Designing a minibinder against a bacterial Dps family protein

The target is a bacterial Dps family protein with the sequence METVKKMNSYLADLAVMNVKLHNLHWNVVGKQFVSIHKFTEELYEDLFEKYDAVAEELKMLGEIPASTMVEYLKITDVKEESPRAFTVEEVLDHLVSDLNILKTKALHIRKSASEEDSFAVANMMEDHSSEYNKNLWFLKAMLAA

The starting binder is an 82-residue miniprotein with the sequence SKLGLSEEEQMDEIAKLVKKFAKENLEPGSEEEYEQLMKKELKENGFIIDENKPADKYLMKIVMHFVFFFLELARQELEDNQ

Backbone model:
Amino acid sequence: METVKKMNSYLADLAVMNVKLHNLHWNVVGKQFVSIHKFTEELYEDLFEKYDAVAEELKMLGEIPASTMVEYLKITDVKEESPRAFTVEEVLDHLVSDLNILKTKALHIRKSASEEDSFAVANMMEDHSSEYNKNLWFLKAMLAA
Amino acid sequence: SKLGLSEEEQMDEIAKLVKKFAKENLEPGSEEEYEQLMKKELKENGFIIDENKPADKYLMKIVMHFVFFFLELARQELEDNQ
């Protein structure tokens, strides 16, 4: 099913984002360290809850979710970063890019799920997209500061 | 209420309120105190936050991260100008 393929692609991004957000969370440097440290923590906790929820929706559709790091790395569109120090601006830029990837995939799943009458999935993706919009808007405001 | 504004326009108005709030509330306080003051500011400007609605609860969580980011920025500029 088209929706299932899209959900596994999105699941891979969510899984890889958990590791990437920890890299950013640990390694951000700068005067706004504390707020970015807390925000990235909030974000990786939120995205990990989304990761579990998406996999459980796949299970309810009768599917076995993609669930190995090897598979995730093959299909993710999220680009990993080498461990290093990141400025606050670098962290914010990465988050904008990666949340746009997640938002785009959530919207594609929502459309496909609606066409297939998978309304529980479509509703979940509407909620995810709304949350990404709020995050992206605030990130852009932080970058403009 | 800010009826007639797109979602993006509403978020822009909230961002302006948060930036102003941060500059006006530089005195140290607990996170809970800042959250209550920010909720009051939002309400006074027509933004009704219903904590029983998951979307509004999420929005408020994000708003508070924004508040603390700008508080840190404003406090640092004050120190740099001494």
């Amino acid at each position: 099913m088209e929706t299932v393929k899209k959900m596994n692609s999105y699941l891979a991004d969510l899984a890889v984002m958990n590791v990437k957000l920890h890299n950013l969370h640990w390694n951000v440097v700068g005067k706004q360290f504390v707020s970015i440290h807390k925000f990235t923590e909030e974000l990786y906790e939120d995205l990990f809850e989304k990761y579990d929820a998406v996999a459980e929706e796949l299970k309810m559709l009768g599917e076995i979710p993609a669930s190995t790091m090897v598979e995730y790395l093959k299909i993710t569109d999220v680009k990993e970063e080498s461990p290093r120090a990141f400025t606050v601006e670098e962290v914010l830029d990465h988050l904008v890019s990666d949340l746009n990837i997640l938002k785009t995939k959530a919207l594609h799943i929502r459309k496909s799920a609606s066409e297939e009458d998978s309304f529980a999935v479509a509703n979940m993706m509407e909620d995810h997209s709304s949350e990404y919009n709020k995050n992206l808007w605030f990130l852009k405001a932080m970058l403009a500061a | 209420s800010k009826l007639g504004l797109s979602e993006e326009e509403q978020m822009d108005e909230i961002a302006k309120l948060v930036k102003k709030f941060a500059k006006e509330n530089l005195e140290p306080g607990s996170e809970e105190e800042y959250e209550q003051l920010m909720k009051k500011e939002l309400k006074e400007n027509g933004f009704i936050i219903d904590e029983n609605k998951p979307a509004d609860k999420y929005l408020m969580k994000i708003v508070m991260h924004f508040v603390f980011f700008f508080l840190e920025l404003a406090r640092q500029e004050l120190e740099d100008n001494q």

All structures and outcomes described here come from model predictions, and none has been measured in an experiment.

What happens when the first step changes phenylalanine 68 to leucine, in the binder's third helix? The design is level with the starting one by the score, so the start remains the incumbent, or best design so far. Phe68 only grazes the target's Ser35, and leucine grazes Ser35 and Lys38. So little contact suggests that the ring has little to do here.

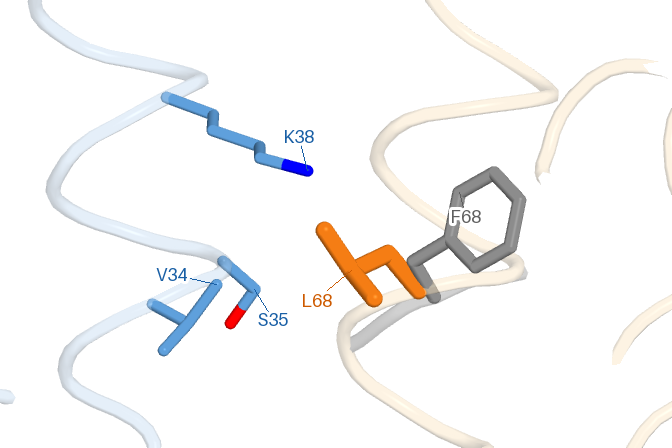
Phenylalanine 68 to leucine beside Val34, Ser35 and Lys38, with the old side chain gray, the new one orange and target residues blue. Throughout, dashed lines are the polar contacts of just the one model drawn; the text counts only contacts that most of the models share.

How does the binder fare with histidine 65 to tryptophan and aspartate 80 to glutamate, both in helix 3? It is inferior by the score, and both are dropped. His65 lies against the target's Lys38, Phe39 and Glu42. Tryptophan gives up Lys38, reaches Phe138 and hydrogen-bonds to Glu42, while Glu80 keeps the aspartate's salt bridge to the target's Lys31. The large indole may crowd its site, though the two replacements are not tested apart.

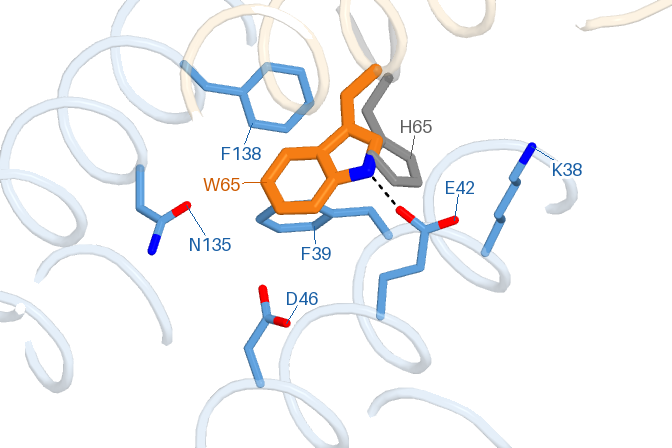
Histidine 65 to tryptophan, with the target's Lys38, Phe39, Glu42 and Phe138.

What comes of isoleucine 62 to valine together with phenylalanine 68 to leucine, in the same helix? The score is about unchanged, and the incumbent stays. Valine keeps isoleucine's contact with the target's Phe138 and adds Asn135, while Leu68 again skims the surface. A slightly smaller branched side chain seems adequate at 62.

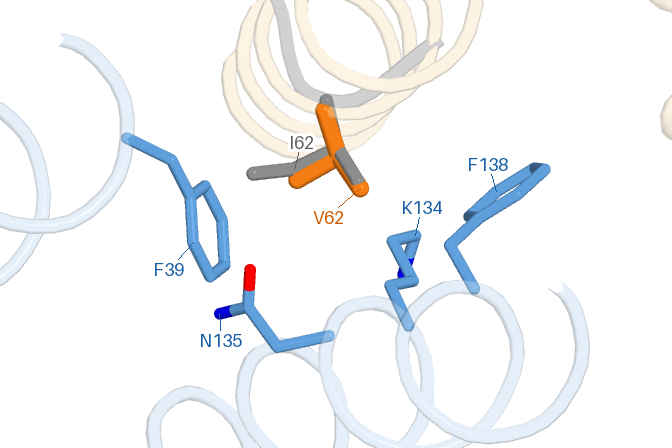
Isoleucine 62 to valine, near the target's Lys134, Asn135 and Phe138.

What is the effect of glutamate 7 to isoleucine, in the binder's first helix? By the score the result is inferior, and it is discarded. Glu7 only brushes the target's Ser130 and Lys134, and isoleucine makes no lasting contact. Such faint contacts do not explain the decline, although losing a negative charge near a lysine could contribute.

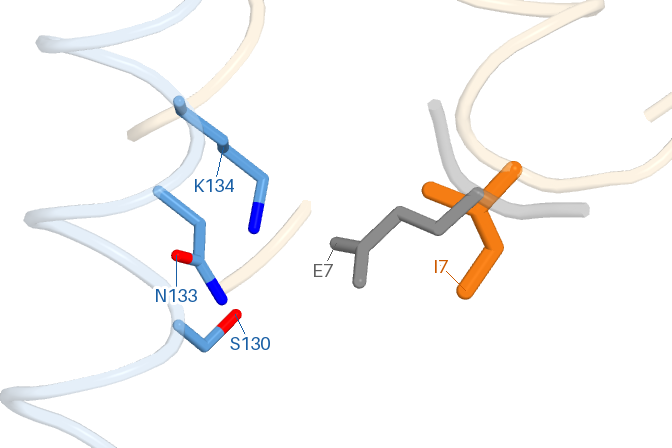
Glutamate 7 to isoleucine, near the target's Ser130, Asn133 and Lys134.

What if helix 3 carries lysine 61 to glutamate? This design is inferior by the score and is set aside. Lys61 rests on the target's Glu42 and forms salt bridges with both Glu42 and Asp46, whereas glutamate holds no stable contact. The reversal puts a negative charge beside two others, so repulsion is a likely cause.

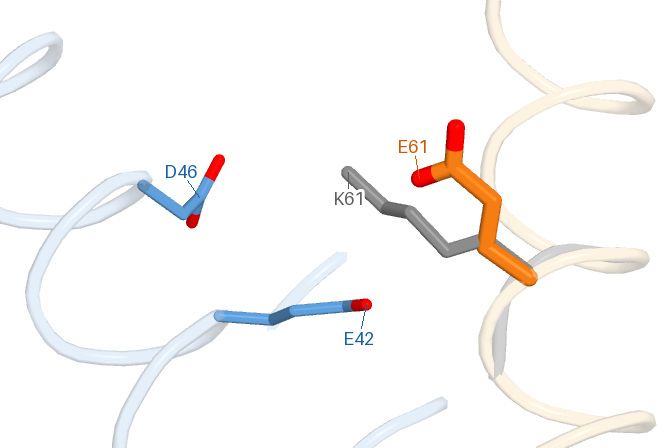
Lysine 61 to glutamate, with the target's Glu42 and Asp46.

Where does phenylalanine 68 to glutamate leave the binder? It ties with the incumbent by the score and is not kept. Where the ring hardly meets the target, glutamate settles against Ser35 and Lys38 and forms a salt bridge with the lysine. Exposed charge pairs compete with water, which may be why this one brings no clear gain.

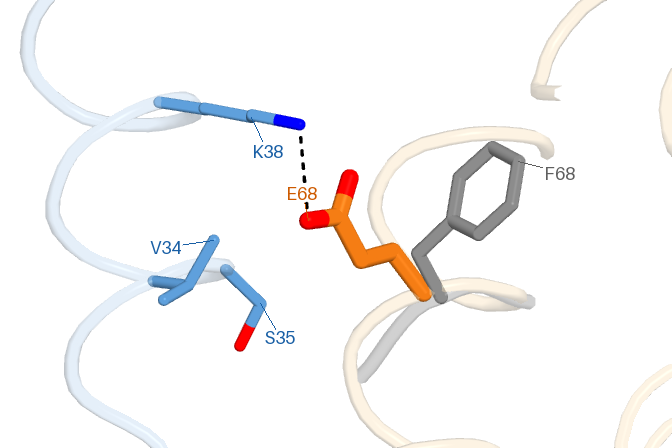
Phenylalanine 68 to glutamate, with the target's Val34, Ser35 and Lys38.

How do tyrosine 58 to leucine and phenylalanine 68 to leucine perform together in helix 3? The pair is far inferior by the score and is rejected. Tyr58 lies on the target's Glu131 and hydrogen-bonds to Asn135, and leucine keeps only Glu131. Leu68 now rests on the target's Val34 and Ser35, while the binder's Leu59 leaves Lys134. Since Leu68 alone makes no difference, the loss points to position 58, where leucine may be a poor substitute for a long, flat ring.

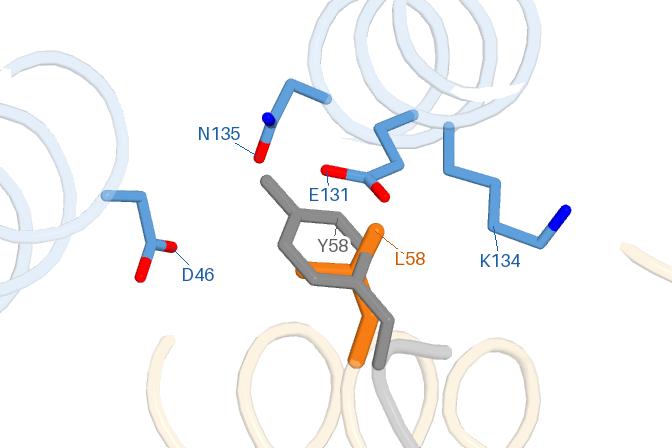
Tyrosine 58 to leucine, with the target's Asp46, Glu131, Lys134 and Asn135.

What follows from aspartate 12 to phenylalanine in helix 1, with phenylalanine 69 to tyrosine in helix 3? The outcome is inferior by the score, so neither goes forward. Asp12 hydrogen-bonds to the target's Trp137, which phenylalanine merely grazes. Tyr69 keeps the old ring's contacts with the target's Gln32, Ser35, Ile36 and Met142. The missing bond could be responsible, as could a hydroxyl in a partly nonpolar site.

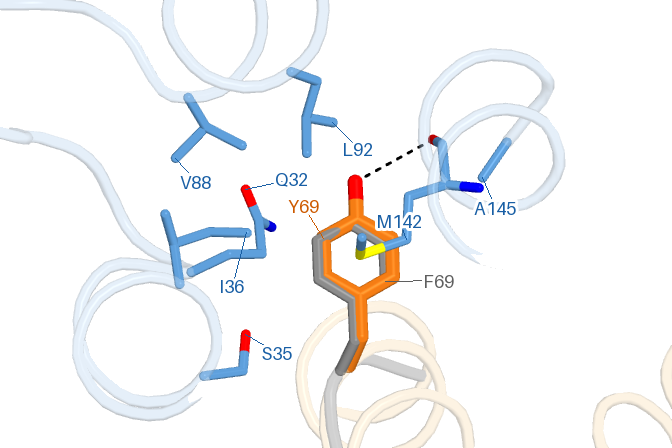
Phenylalanine 69 to tyrosine, among the target's Gln32, Ser35, Ile36 and Met142.

What does a step with alanine 55 to tyrosine and phenylalanine 70 to leucine, both in helix 3, produce? The score shows no real difference, and the incumbent holds. Tyr55 leans on the target's Lys134, which alanine scarcely reaches, but Leu70 has only a trace of phenylalanine's contact with Ala145. A gain and a loss may cancel, or neither may matter much.

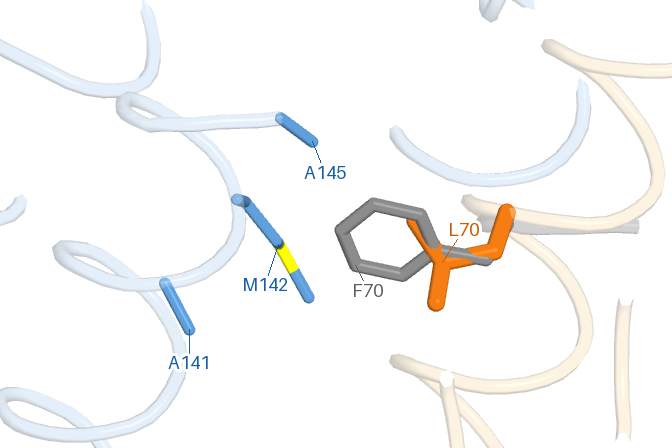
Phenylalanine 70 to leucine, near the target's Ala141, Met142 and Ala145.

How does the binder respond to tyrosine 58 to methionine plus phenylalanine 66 to tyrosine, in helix 3? It is far inferior by the score, and both are abandoned. Met58 retains the target's Glu131 but lacks the bond to Asn135. Phe66 covers a nonpolar target patch of Phe138, Ala141 and Met142, and tyrosine no longer touches Met142. Removing the ring at 58 and adding a polar group at 66 are both plausible causes.

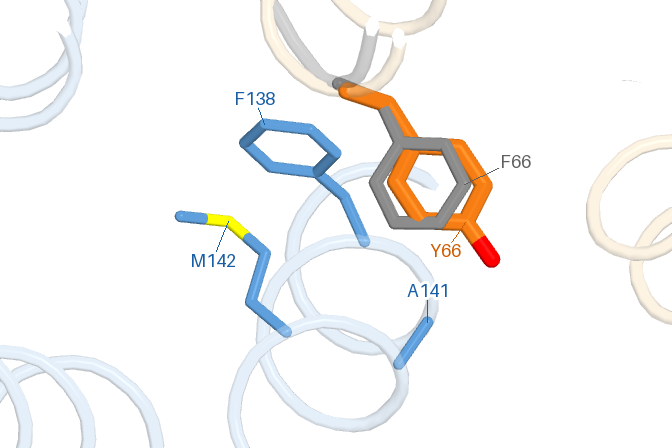
Phenylalanine 66 to tyrosine, with the target's Phe138, Ala141 and Met142.

What about histidine 65 to lysine combined with phenylalanine 69 to tyrosine? By the score this design is inferior, leaving the incumbent in place. Lys65 stays on the target's Phe39 and Glu42 but loses Lys38, and the binder's Lys61 loses its salt bridge to Glu42. Tyr69 again touches the same residues as phenylalanine. It has now appeared in two inferior designs, which raises suspicion without proving it the cause.

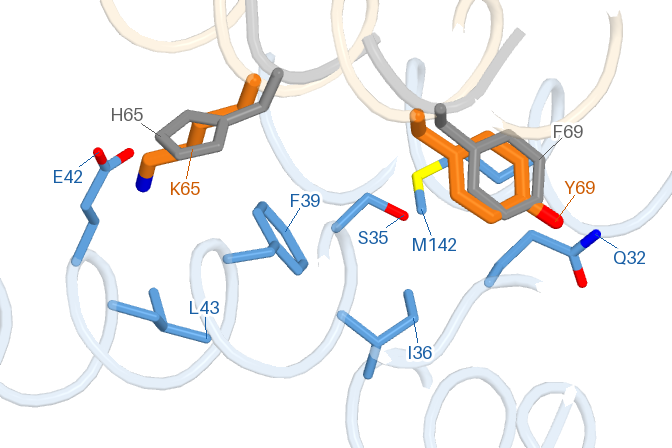
Phenylalanine 69 to tyrosine and histidine 65 to lysine, with the target's Gln32, Ser35, Ile36, Phe39, Glu42 and Met142.

What results from phenylalanine 66 to methionine? The design is superior by the score and becomes the incumbent. Methionine keeps the target's Phe138 and Ala141 and exchanges Met142 for Trp137. Nearby, the binder's Tyr58 and Ile62 come to rest on Lys134, and Tyr58 gains a hydrogen bond to Asp46. A flexible nonpolar chain probably fits beside the target's two aromatic residues more easily than a rigid ring, letting the helix settle.

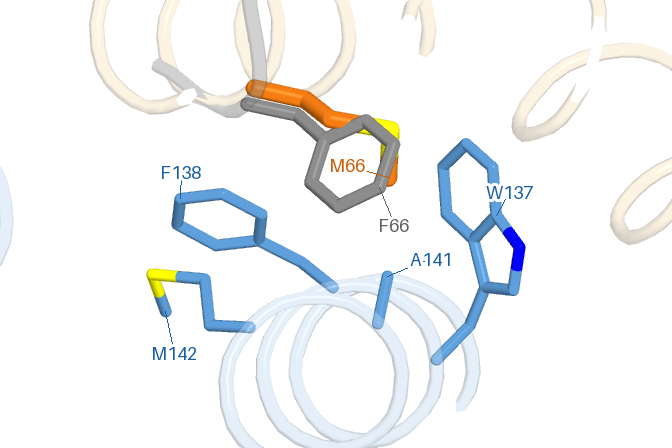
Phenylalanine 66 to methionine, with the target's Trp137, Phe138, Ala141 and Met142.

How does this incumbent take leucine 59 to tyrosine and methionine 66 to tryptophan, both in helix 3? The score rates the result far inferior, and it is dropped. Tyr59 still touches the target's Lys134, and Trp66 has the same three partners as methionine. Elsewhere, however, the binder loses the backbone hydrogen bond between Met11 and Trp137, the bond from Tyr58 to Asp46 and the contact of Ile62 with Lys134. Extra bulk at either position may push neighbouring residues out of place.

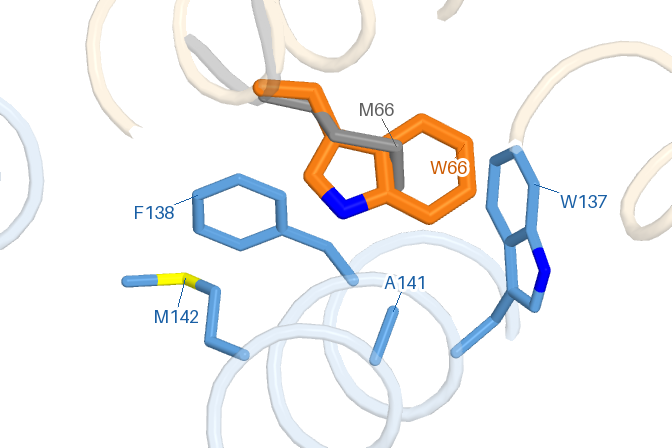
Methionine 66 to tryptophan, with the target's Trp137, Phe138, Ala141 and Met142.

What is the outcome of tyrosine 58 to phenylalanine? The two designs are about equal by the score, and Tyr58 is retained. Phenylalanine cannot make the hydrogen bonds to the target's Asp46 and Asn135, yet it still lies against Glu131 and Lys134. Taken with the leucine and methionine steps, this suggests that the ring matters more than its hydroxyl.

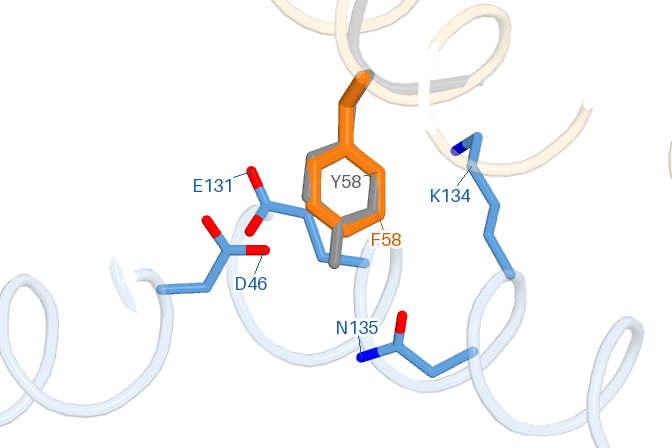
Tyrosine 58 to phenylalanine, with the target's Asp46, Glu131, Lys134 and Asn135.

What happens in helix 1 with glutamate 8 to aspartate and methionine 11 to isoleucine? The design is inferior by the score and is not adopted. The shorter Asp8 loses glutamate's salt bridge to the target's Lys140. Ile11 still touches Trp137 but without the backbone hydrogen bond, and the binder's Ile62 and Met66 both lose contact with that tryptophan. Either replacement could account for the decline.

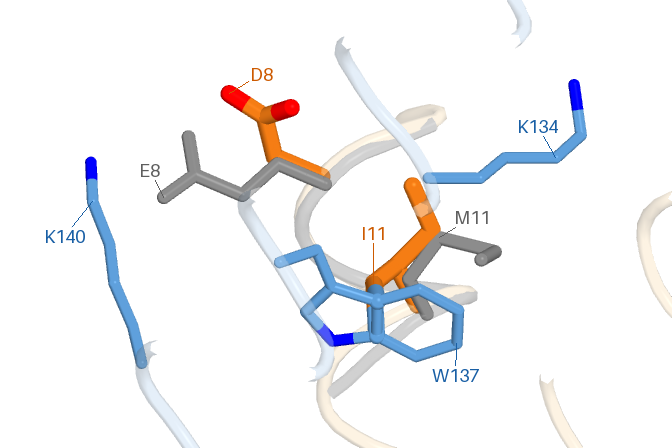
Methionine 11 to isoleucine and glutamate 8 to aspartate, with the target's Lys134, Trp137 and Lys140.

How does methionine 66 to tyrosine compare on its own? It is far inferior by the score, so Met66 stays. Tyrosine keeps the target's Phe138 and Ala141 but trades Trp137 for Met142, and the binder's Met11 and Ile14 also lose interactions with Trp137. This isolates the cost at position 66, where a rigid, polar-tipped ring appears to disturb the fit around the tryptophan.

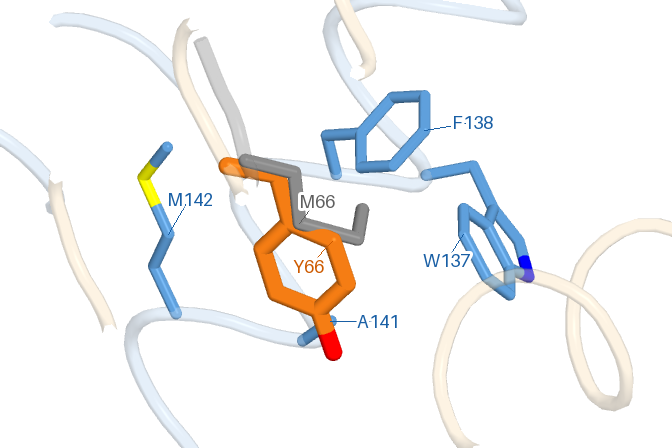
Methionine 66 to tyrosine, with the target's Trp137, Phe138, Ala141 and Met142.

What do histidine 65 to leucine and aspartate 80 to glutamate bring? The pair is superior by the score, and both enter the incumbent. Leucine keeps histidine's contacts with the target's Phe39, Glu42 and Phe138 while releasing Lys38, and the binder's Phe69 now reaches Phe138. Glu80 preserves the salt bridge to Lys31. A compact nonpolar side chain plausibly suits the two target phenylalanines. Glu80 also appears in the inferior Trp65 design, which hints that leucine makes the difference, but neither replacement is tested alone.

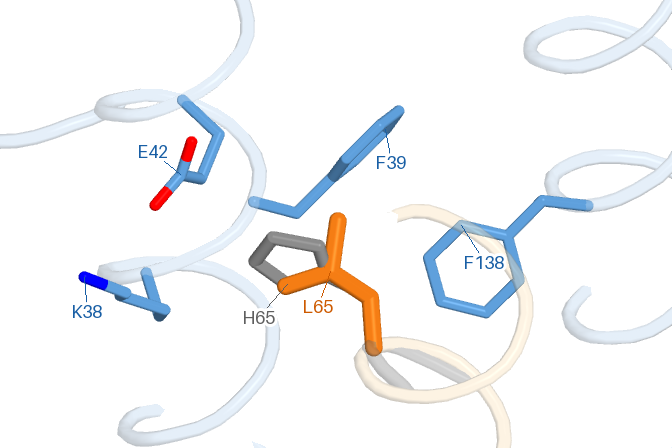
Histidine 65 to leucine, with the target's Lys38, Phe39, Glu42 and Phe138.

What comes of methionine 11 to phenylalanine with alanine 15 to threonine, in helix 1? By the score the design is superior, and it takes over as incumbent. Phe11 keeps methionine's contacts with the target's Lys134 and Trp137, including the backbone hydrogen bond. Thr15 hydrogen-bonds to Trp137, where alanine simply rests against it. In helix 3, Phe68 gains the target's Val34 and Ser35, while Met66 and Phe70 lose Ala141. An aromatic neighbour and a new polar partner could both suit the tryptophan, so the credit cannot be divided.

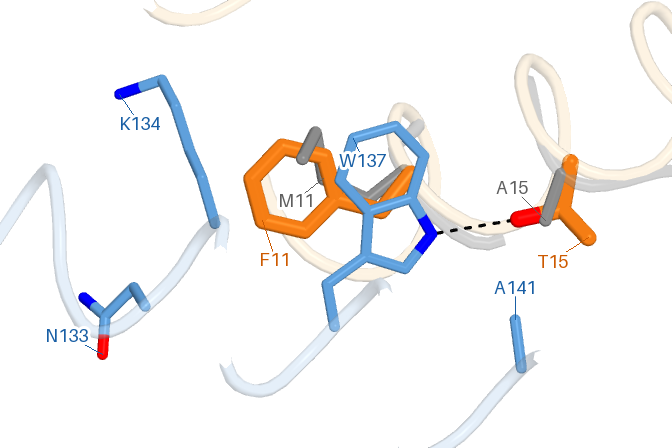
Methionine 11 to phenylalanine and alanine 15 to threonine, with the target's Asn133, Lys134, Trp137 and Ala141.

This design is the best overall, far superior to the start by the score, and its interface is predicted with confidence. It carries Phe11, Thr15, Leu65, Met66 and Glu80, and its sequence is SKLGLSEEEQFDEITKLVKKFAKENLEPGSEEEYEQLMKKELKENGFIIDENKPADKYLMKIVMLMVFFFLELARQELEENQ

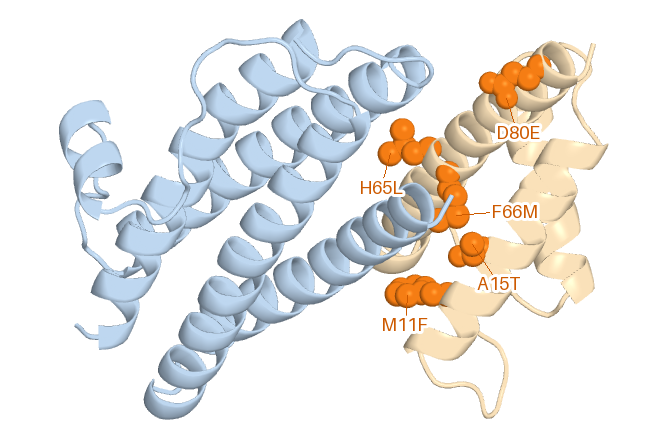
The final complex, with the target pale blue, the binder pale orange and side chains that differ from the start as orange spheres.

What does this target want from a binder? The predictions favor close, mostly nonpolar cover over its Trp137, Phe138 and Phe39. On the binder's third helix, that means flexible methionine at 66, compact leucine at 65, and isoleucine or valine at 62. Position 58 appears to need an aromatic ring against the target's Glu131 and Lys134, with the hydroxyl optional, and phenylalanine remains the safer choice at 69. From helix 1, the predictions favor Phe11 and Thr15 together against Trp137. At the edge, either acidic residue at binder position 80 pairs with the target's Lys31, and position 68 tolerates phenylalanine, leucine or glutamate.

The predictions argue against tyrosine at binder position 66, isoleucine at 7, and a negative charge at 61 facing the target's Glu42 and Asp46. Leucine at 58 also looks costly. Methionine at 58, tryptophan at 66, tryptophan or lysine at 65, and tyrosine at 69 call for caution, though each is seen only alongside another replacement. Overall, the predictions favor side chains that fit around the target's aromatic residues without displacing the contacts already there.